Scientist: The target is a Rho guanine nucleotide exchange factor from Anaerovibrio: MYKVKVVTSGFQKDLKGKREKVAHLAEGQYHFRNNKHYVKYNDSDLDKENVIATTIKTDGGKLTIFRRGAVDTEMIFLHGEMTHTSYHTPYGPMELEINTRQLEINMDEVGGQGEIDLFYDLAVNGSPVGEYELHIKISNAGK

The starting nanobody, numbered sequentially, is: QVQLQESGGGLVQPGGSLRLSCAASGTTYGLAFMGWYRQAPGKERELVASIFFDGSKTYAESVEGRFTISRDNVKNTLYLQMNSLKPEDTAMYYCRDRVSNSWGQGTQVTVSS

Computed backbone of the complex, before any changes:
């Protein structure tokens, strides 16, 4: 188990917009168990009232992102494949459609580090939301 | 029909704080897919922050760690808390419902000594 820094950089593009550069930084923990990599971190508002617990799970080919907060979600990414998940939410029922255009996963269990490169399209209830390019870097933050 | 109305802009000194509000009505999924955008003079409109139905948030690199997007589903109001403001944050700020692609009229933020 390692303390890690999780740095996400990338781009998001609305259907009619330009690519917009996005970034995220979190501190978390890395575990390797049963030939799977787990990275866990919490995000909160500056006032710490709304916490989302995120788990990134991968075996090197499949990427799953679990989020636990007001709504519990599971986003599944497989290179070159479309995946579907359904949720009951305070905003009504929602079906997420994820088209994973490209997924590259390079995790190193020694030292709690790795990189994930992910390109996907997202639609909700049949309505496209946008295109996403994410580069997730996980680095050892020490003990 | 979707209506979005921003408020809370103004003149502030560098290092100061502002809280923007966006009152929403008529959105298909409430505040589930909302975002804040800005346009500085002579520049293209850019994403500042977005929030997804599950509460996950995305920020532009230039504001990460300084700005916080949030929402109040009871009041149907989206917020942007802006801390440690810099002159480069000077812009017209817009609220957007990403599903309907609807925009508010904007509220001006000016960061100047």
């Amino acid at each position: 188990m390692y303390k890690v820094k999780v740095v996400t950089s990338g781009f998001q593009k609305d259907l009619k917009g330009k690519r917009e550069k996005v970034a995220h930084l979190a501190e978390g923990q890395y575990h390797f168990r049963n030939n799977k990599h787990y990275v866990k971190y919490n995000d909160s508002d500056l006032d710490k009232e709304n916490v989302i617990a995120t788990t990134i799970k991968t075996d090197g080919g499949k990427l799953t992102i679990f989020r636990r907060g007001a709504v519990d979600t599971e986003m599944i990414f497989l290179h070159g494949e479309m995946t579907h998940t359904s949720y009951h939410t305070p905003y009504g029922p929602m079906e997420l459609e994820i088209n994973t255009r490209q997924l590259e996963i390079n995790m190193d269990e020694v030292g709690g580090q790795g990189e994930i490169d992910l390109f996907y399209d997202l639609a909700v209830n049949g309505s496209p939301v946008g295109e996403y390019e994410l580069h997730i870097k996980i680095s050892n933050a020490g003990k | 029909q979707v209506q979005l109305q921003e408020s809370g802009g103004g003149l502030v000194q560098p290092g100061g704080s502002l809280r923007l509000s966006c009152a929403a009505s008529g959105t298909t999924y409430g505040l589930a897919f909302m975002g804040w955008y800005r346009q500085a003079p002579g520049k293209e409109r850019e994403l500042v922050a977005s929030i997804f139905f599950d509460g996950s948030k995305t920020y532009a690199e230039s504001v990460e760690g300084r700005f916080t997007i949030s929402r109040d589903n009871v009041k149907n109001t989206l917020y942007l808390q802006m801390n440690s403001l810099k002159p480069e944050d000077t812009a017209m700020y817009y609220c957007r419902d990403r599903v309907s692609n609807s925009w508010g009229q904007g509220t001006q933020v000016t960061v100047s000594s």

Colleague: All structures and binding effects here are computed, and none has been tested experimentally.

Scientist: Round one is F33→P + G55→N + Y59→K. Binder F33 contacts target M94 and V124, G55 grazes target I52, and Y59 hydrogen-bonds to target A23, backbone to backbone. What happens?

Colleague: Computed binding drops sharply, and no reliable pose emerges. Any of the three substitutions could be responsible.

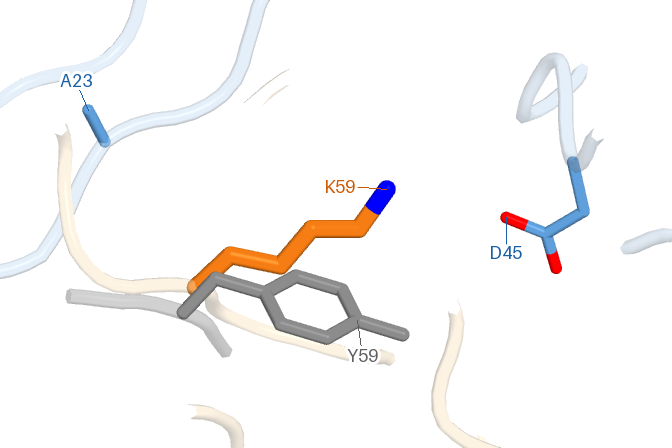
Y59→K near target A23 and D45, with the old side chain gray, the new one orange and target residues blue. Only one of the repeated predictions is pictured each time, with dashes for its possible hydrogen bonds; the description keeps to bonds found in a majority of the models.

Scientist: What about S56→A, where the CDR2 serine rests against target R67?

Colleague: The modelled interaction gets stronger, making this the parent. Alanine keeps the R67 contact, so the hydroxyl seems dispensable. Nearby, binder S50 gains a hydrogen bond to target Q12.

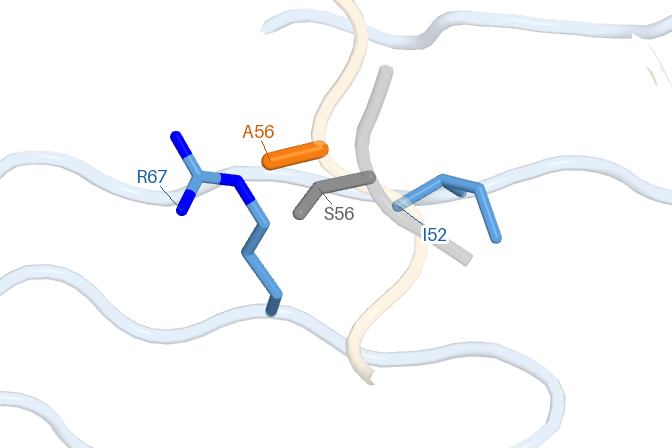
S56→A beside target I52 and R67.

Scientist: And G55→L alone, at the glycine brushing target I52?

Colleague: It ranks far lower, with no dependable pose. Leucine may not fit, or the CDR2 turn may need glycine's backbone freedom.

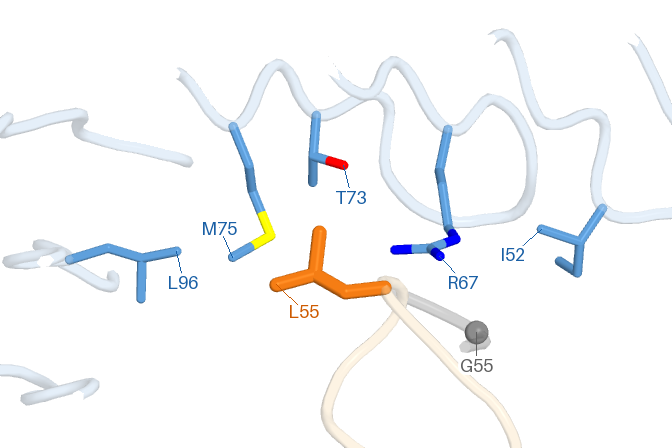
G55→L overlaid on the parent's pose, near target I52, R67 and T73.

Scientist: K57→R changes a lysine that forms a salt bridge with target D45.

Colleague: Computed binding is essentially unchanged, so the parent stays. Arginine hydrogen-bonds to the backbone of target S44 instead, perhaps an even trade.

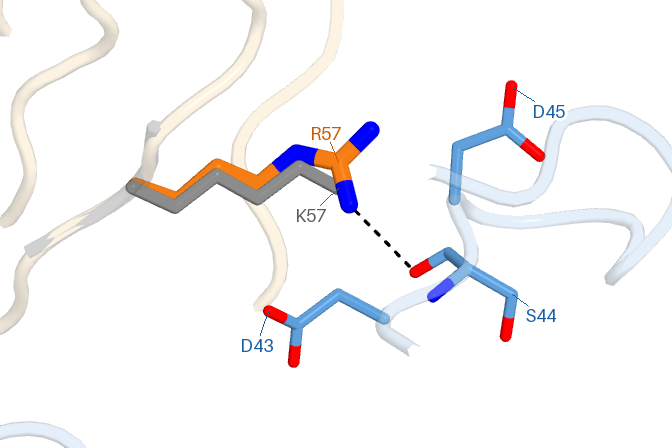
K57→R with target D43, S44 and D45.

Scientist: Next is Y29→M + F53→Y + N101→Y. Y29 contacts target M94, F53 lies against target T73, Y91, M94 and L96, and N101 skims target K16.

Colleague: The modelled interaction gets much weaker, and the placement is uncertain. A hydroxyl at 53 might suit that largely nonpolar patch poorly, but its effect isn't isolated.

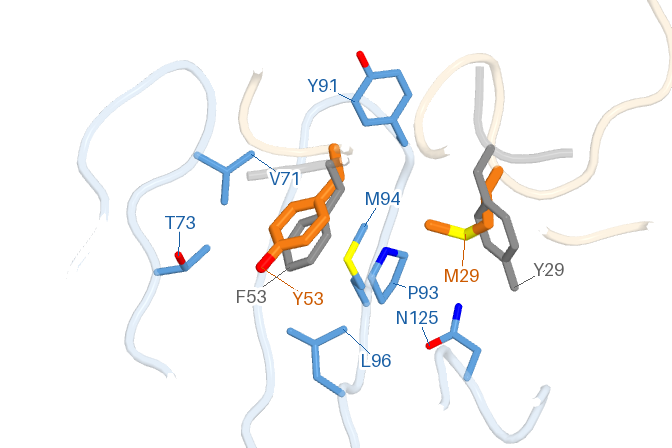
F53→Y and Y29→M around target Y91, M94 and L96.

Scientist: How about A32→I + F52→Y + R98→N? A32 touches target Y91, F52 meets target Y132, and R98 forms salt bridges with target D14 and E20.

Colleague: That ranks far lower. I32 reaches target M94 and Y52 adds a hydrogen bond to target Q12, but N98 loses the salt bridges. Removing a positive charge beside those acidic residues is a plausible cost.

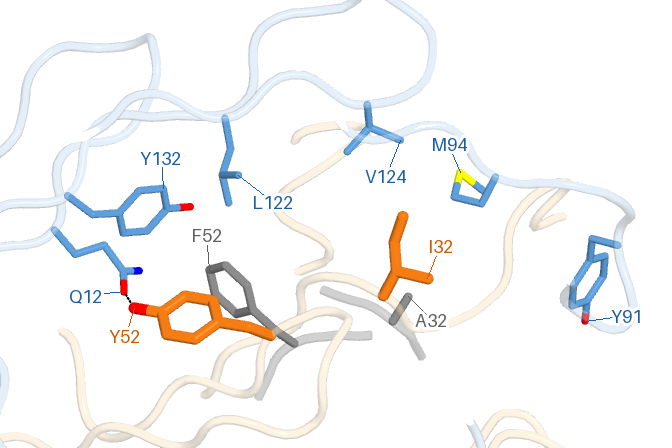
F52→Y and A32→I near target Q12, M94 and Y132.

Scientist: Take A32→G + F33→T + Y59→M, which touch target Y91, M94 and A23, respectively.

Colleague: Computed binding goes down. M59 preserves the backbone bond, but G32 has no stable contact and T33 only grazes target V129. The smaller CDR1 residues probably bury less nonpolar surface.

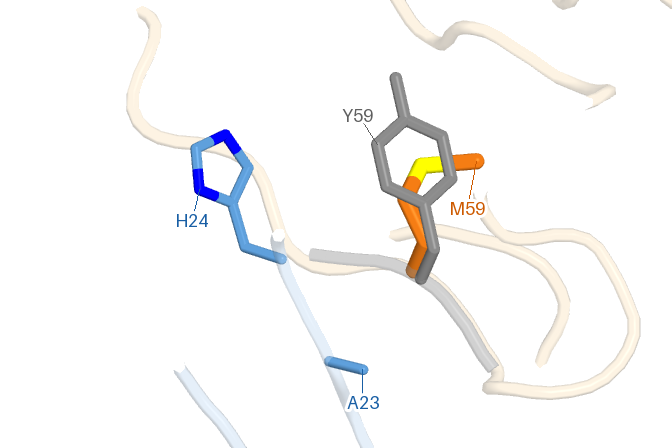
Y59→M alongside target A23 and H24.

Scientist: In F33→Q + F52→M + F53→L, the phenylalanines contact target M94, Y132 and the patch around Y91, respectively.

Colleague: The modelled interaction weakens. M52 keeps Y132, and L53 meets target Y87 and M94, but Q33 makes only glancing contacts. Losing these rings together may leave the interface less well filled.

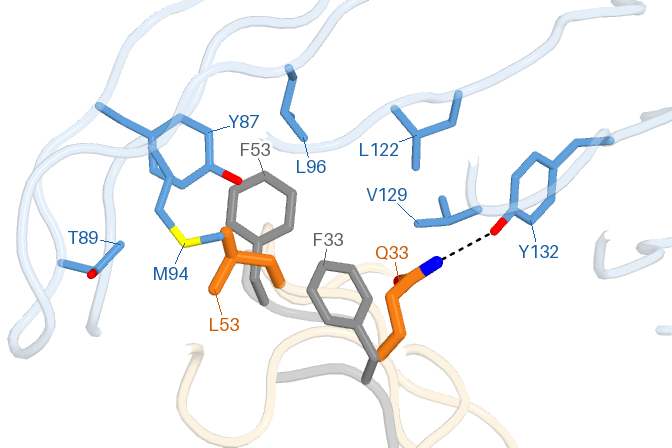
F53→L and F33→Q among target Y87, M94 and Y132.

Scientist: Then F33→W + D54→S + T58→Y? F33 sits on target M94. D54 touches target T73 and pairs with R67's charge, while T58 touches target V22 and hydrogen-bonds to Q12.

Colleague: Computed binding goes up, and all three carry forward. W33 lies against target V129, G130 and Y132, hydrogen-bonding to the last. Y58 spans target V22, H24, Y132 and L134, and S54 makes a backbone hydrogen bond with T73. The larger rings probably cover the target's strands better, though the credit can't be divided.

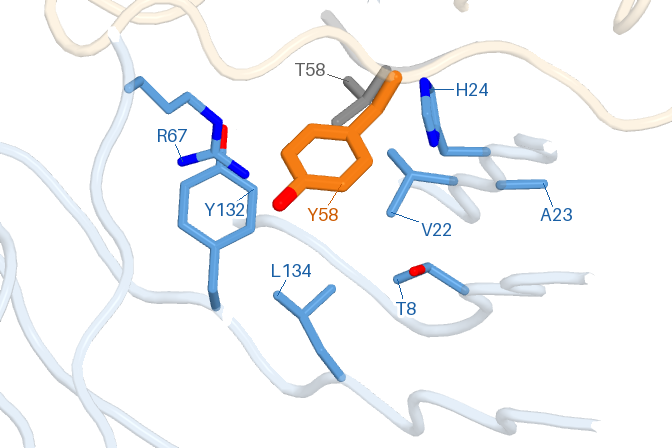
T58→Y with target V22, H24, Y132 and L134.

Scientist: Consider G30→L + A56→Y + Y59→L. G30 and A56 lightly touch target Y91 and R67, and Y59 has its backbone bond to target A23.

Colleague: The design ranks far lower and has no trustworthy pose. Bulk at the two small positions might crowd the interface.

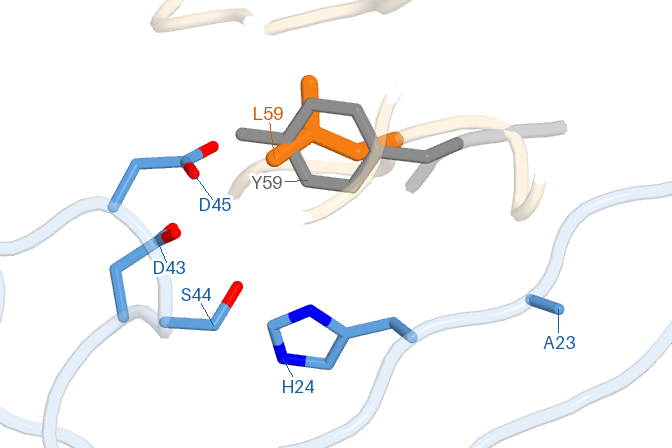
Y59→L near target A23, H24 and D45.

Scientist: What of Y29→S + F53→I + Y59→N? Y29 now only skims target Y91, F53 contacts target Y87 and M94, and Y59 still bonds to target A23.

Colleague: This ranks higher and becomes the parent. S29 brushes M94, I53 adds target T89, and N59 keeps the backbone bond. Binder A32 and F52 also reach target V124, so the combination may let the loops settle closer.

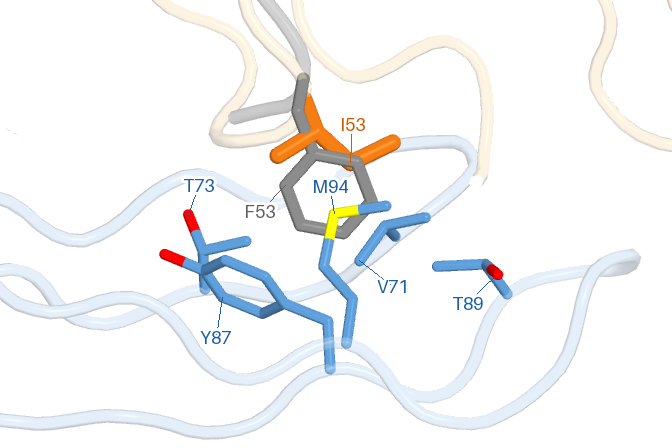
F53→I against target Y87, T89 and M94.

Scientist: Now S50→T + G55→L + N59→W. S50 hydrogen-bonds to target Q12, G55 grazes target I52 and R67, and N59 pairs with target A23's backbone.

Colleague: Computed binding falls steeply, without a credible pose. G55→L was already costly alone and may suffice to explain this.

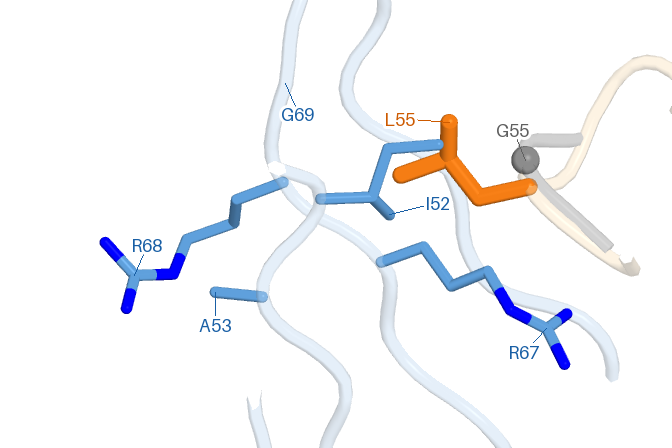
G55→L superimposed on the parent's pose, near target I52, R67 and G69.

Scientist: And G30→K + G55→A + R98→K? G30 skims target Y91 and M94, and G55 target I52 and R67. R98 touches target Q12 and forms salt bridges with D14 and E20.

Colleague: The modelled interaction gets far weaker. The binder adopts a different pose, where K30 brushes target A70 and V71, A55 grazes I52, and K98 has no lasting contact. Keeping the charge doesn't preserve the salt bridges here, although either glycine substitution could have caused the shift.

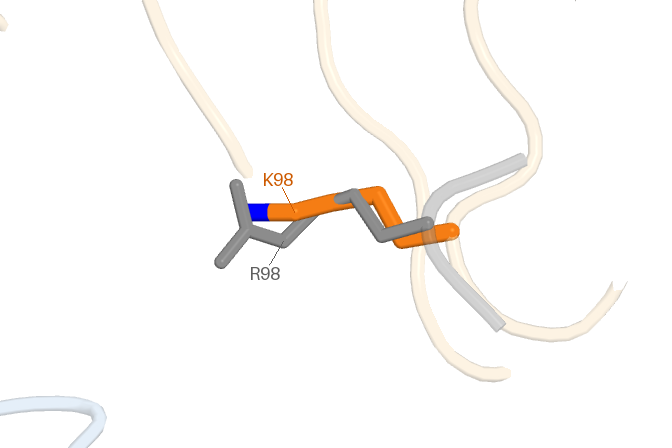
R98→K with the parent laid onto the new pose, and no target residue near enough to draw.

Scientist: G30→V + R98→F + N101→T alters that same lightly touching G30, the salt-bridging R98, and N101, which rests on target K16.

Colleague: It ranks much lower, with no settled pose. Phenylalanine cannot pair with acidic groups, which may contribute.

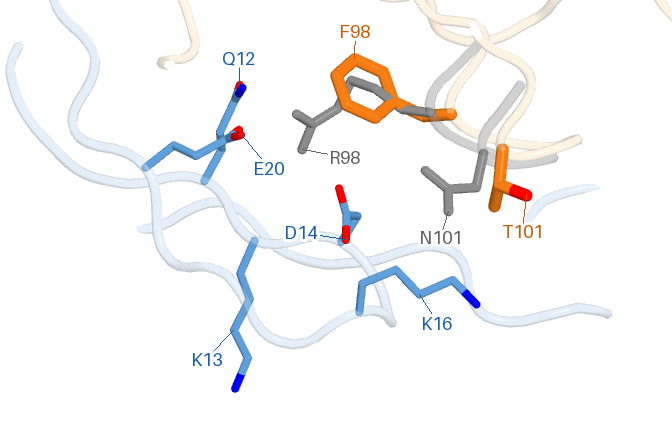
R98→F and N101→T overlaid on the parent's pose, near target D14, K16 and E20.

Scientist: How does S50→E + I53→L + N59→W fare? S50 bonds to target Q12, I53 contacts target Y87, T89 and M94, and N59 bonds to target A23.

Colleague: Computed binding goes down a long way, and the pose is unresolved. Glutamate may be too large at 50, or tryptophan at 59, but no contacts are available to settle it.

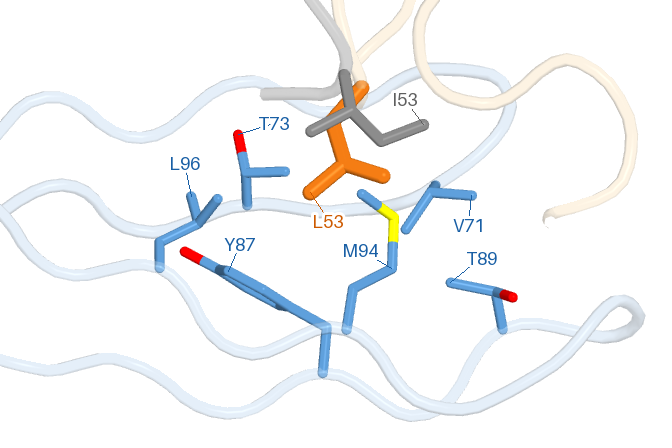
I53→L near target Y87, T89 and M94.

Scientist: What about F52→N, where the ring nestles against target L96, L122 and V124?

Colleague: The modelled interaction becomes much weaker, leaving no reliable pose. A small polar amide is probably a poor partner for those hydrophobic side chains.

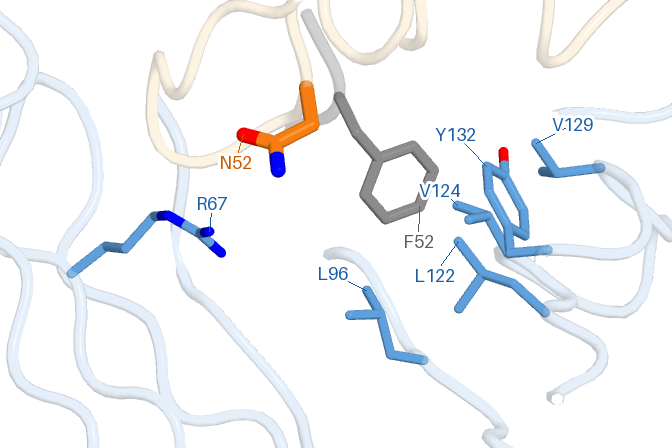
F52→N among target L96, L122 and V124.

Scientist: Which design ranks highest overall?

Colleague: The current parent, carrying Y29→S + F33→W + F53→I + D54→S + S56→A + T58→Y + Y59→N. It ranks far above the start, with a confidently predicted interface: QVQLQESGGGLVQPGGSLRLSCAASGTTSGLAWMGWYRQAPGKERELVASIFISGAKYNAESVEGRFTISRDNVKNTLYLQMNSLKPEDTAMYYCRDRVSNSWGQGTQVTVSS

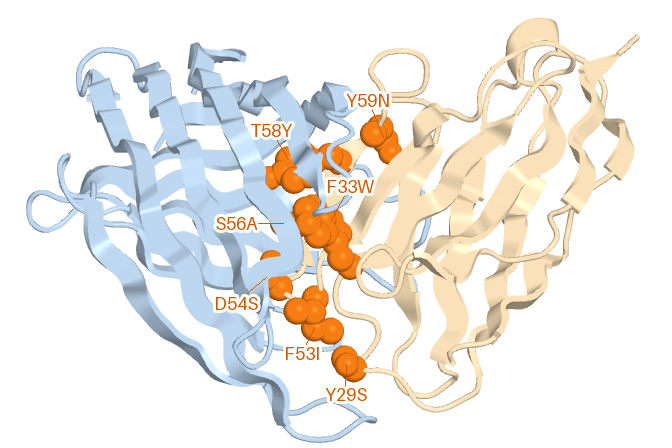
The final complex, with the target pale blue, the binder pale orange and side chains that differ from the start as orange spheres.

Scientist: So what does this target want from a binder?

Colleague: The predictions favor broad hydrophobic coverage of its strands. Binder F52 sits on target L96, L122 and V124, and I53 on Y87, T89 and M94. Large aromatics at binder 33 and 58 flank target Y132, though they arrive together with S54.

Around that core, the favored design has small residues at 54 and 56, a serine at 50 bonding to target Q12, and an arginine at 98 pairing with target D14 and E20. Position 59 binds target A23 through its backbone, so the contacts don't explain its side-chain preference. Position 57 accepts lysine or arginine.

The clearest things to avoid are leucine at 55 and asparagine at 52, each costly alone. Every variant replacing G30, S50, G55 or R98 also ranks far lower, but mostly in combination, so keeping those residues is a more tentative preference.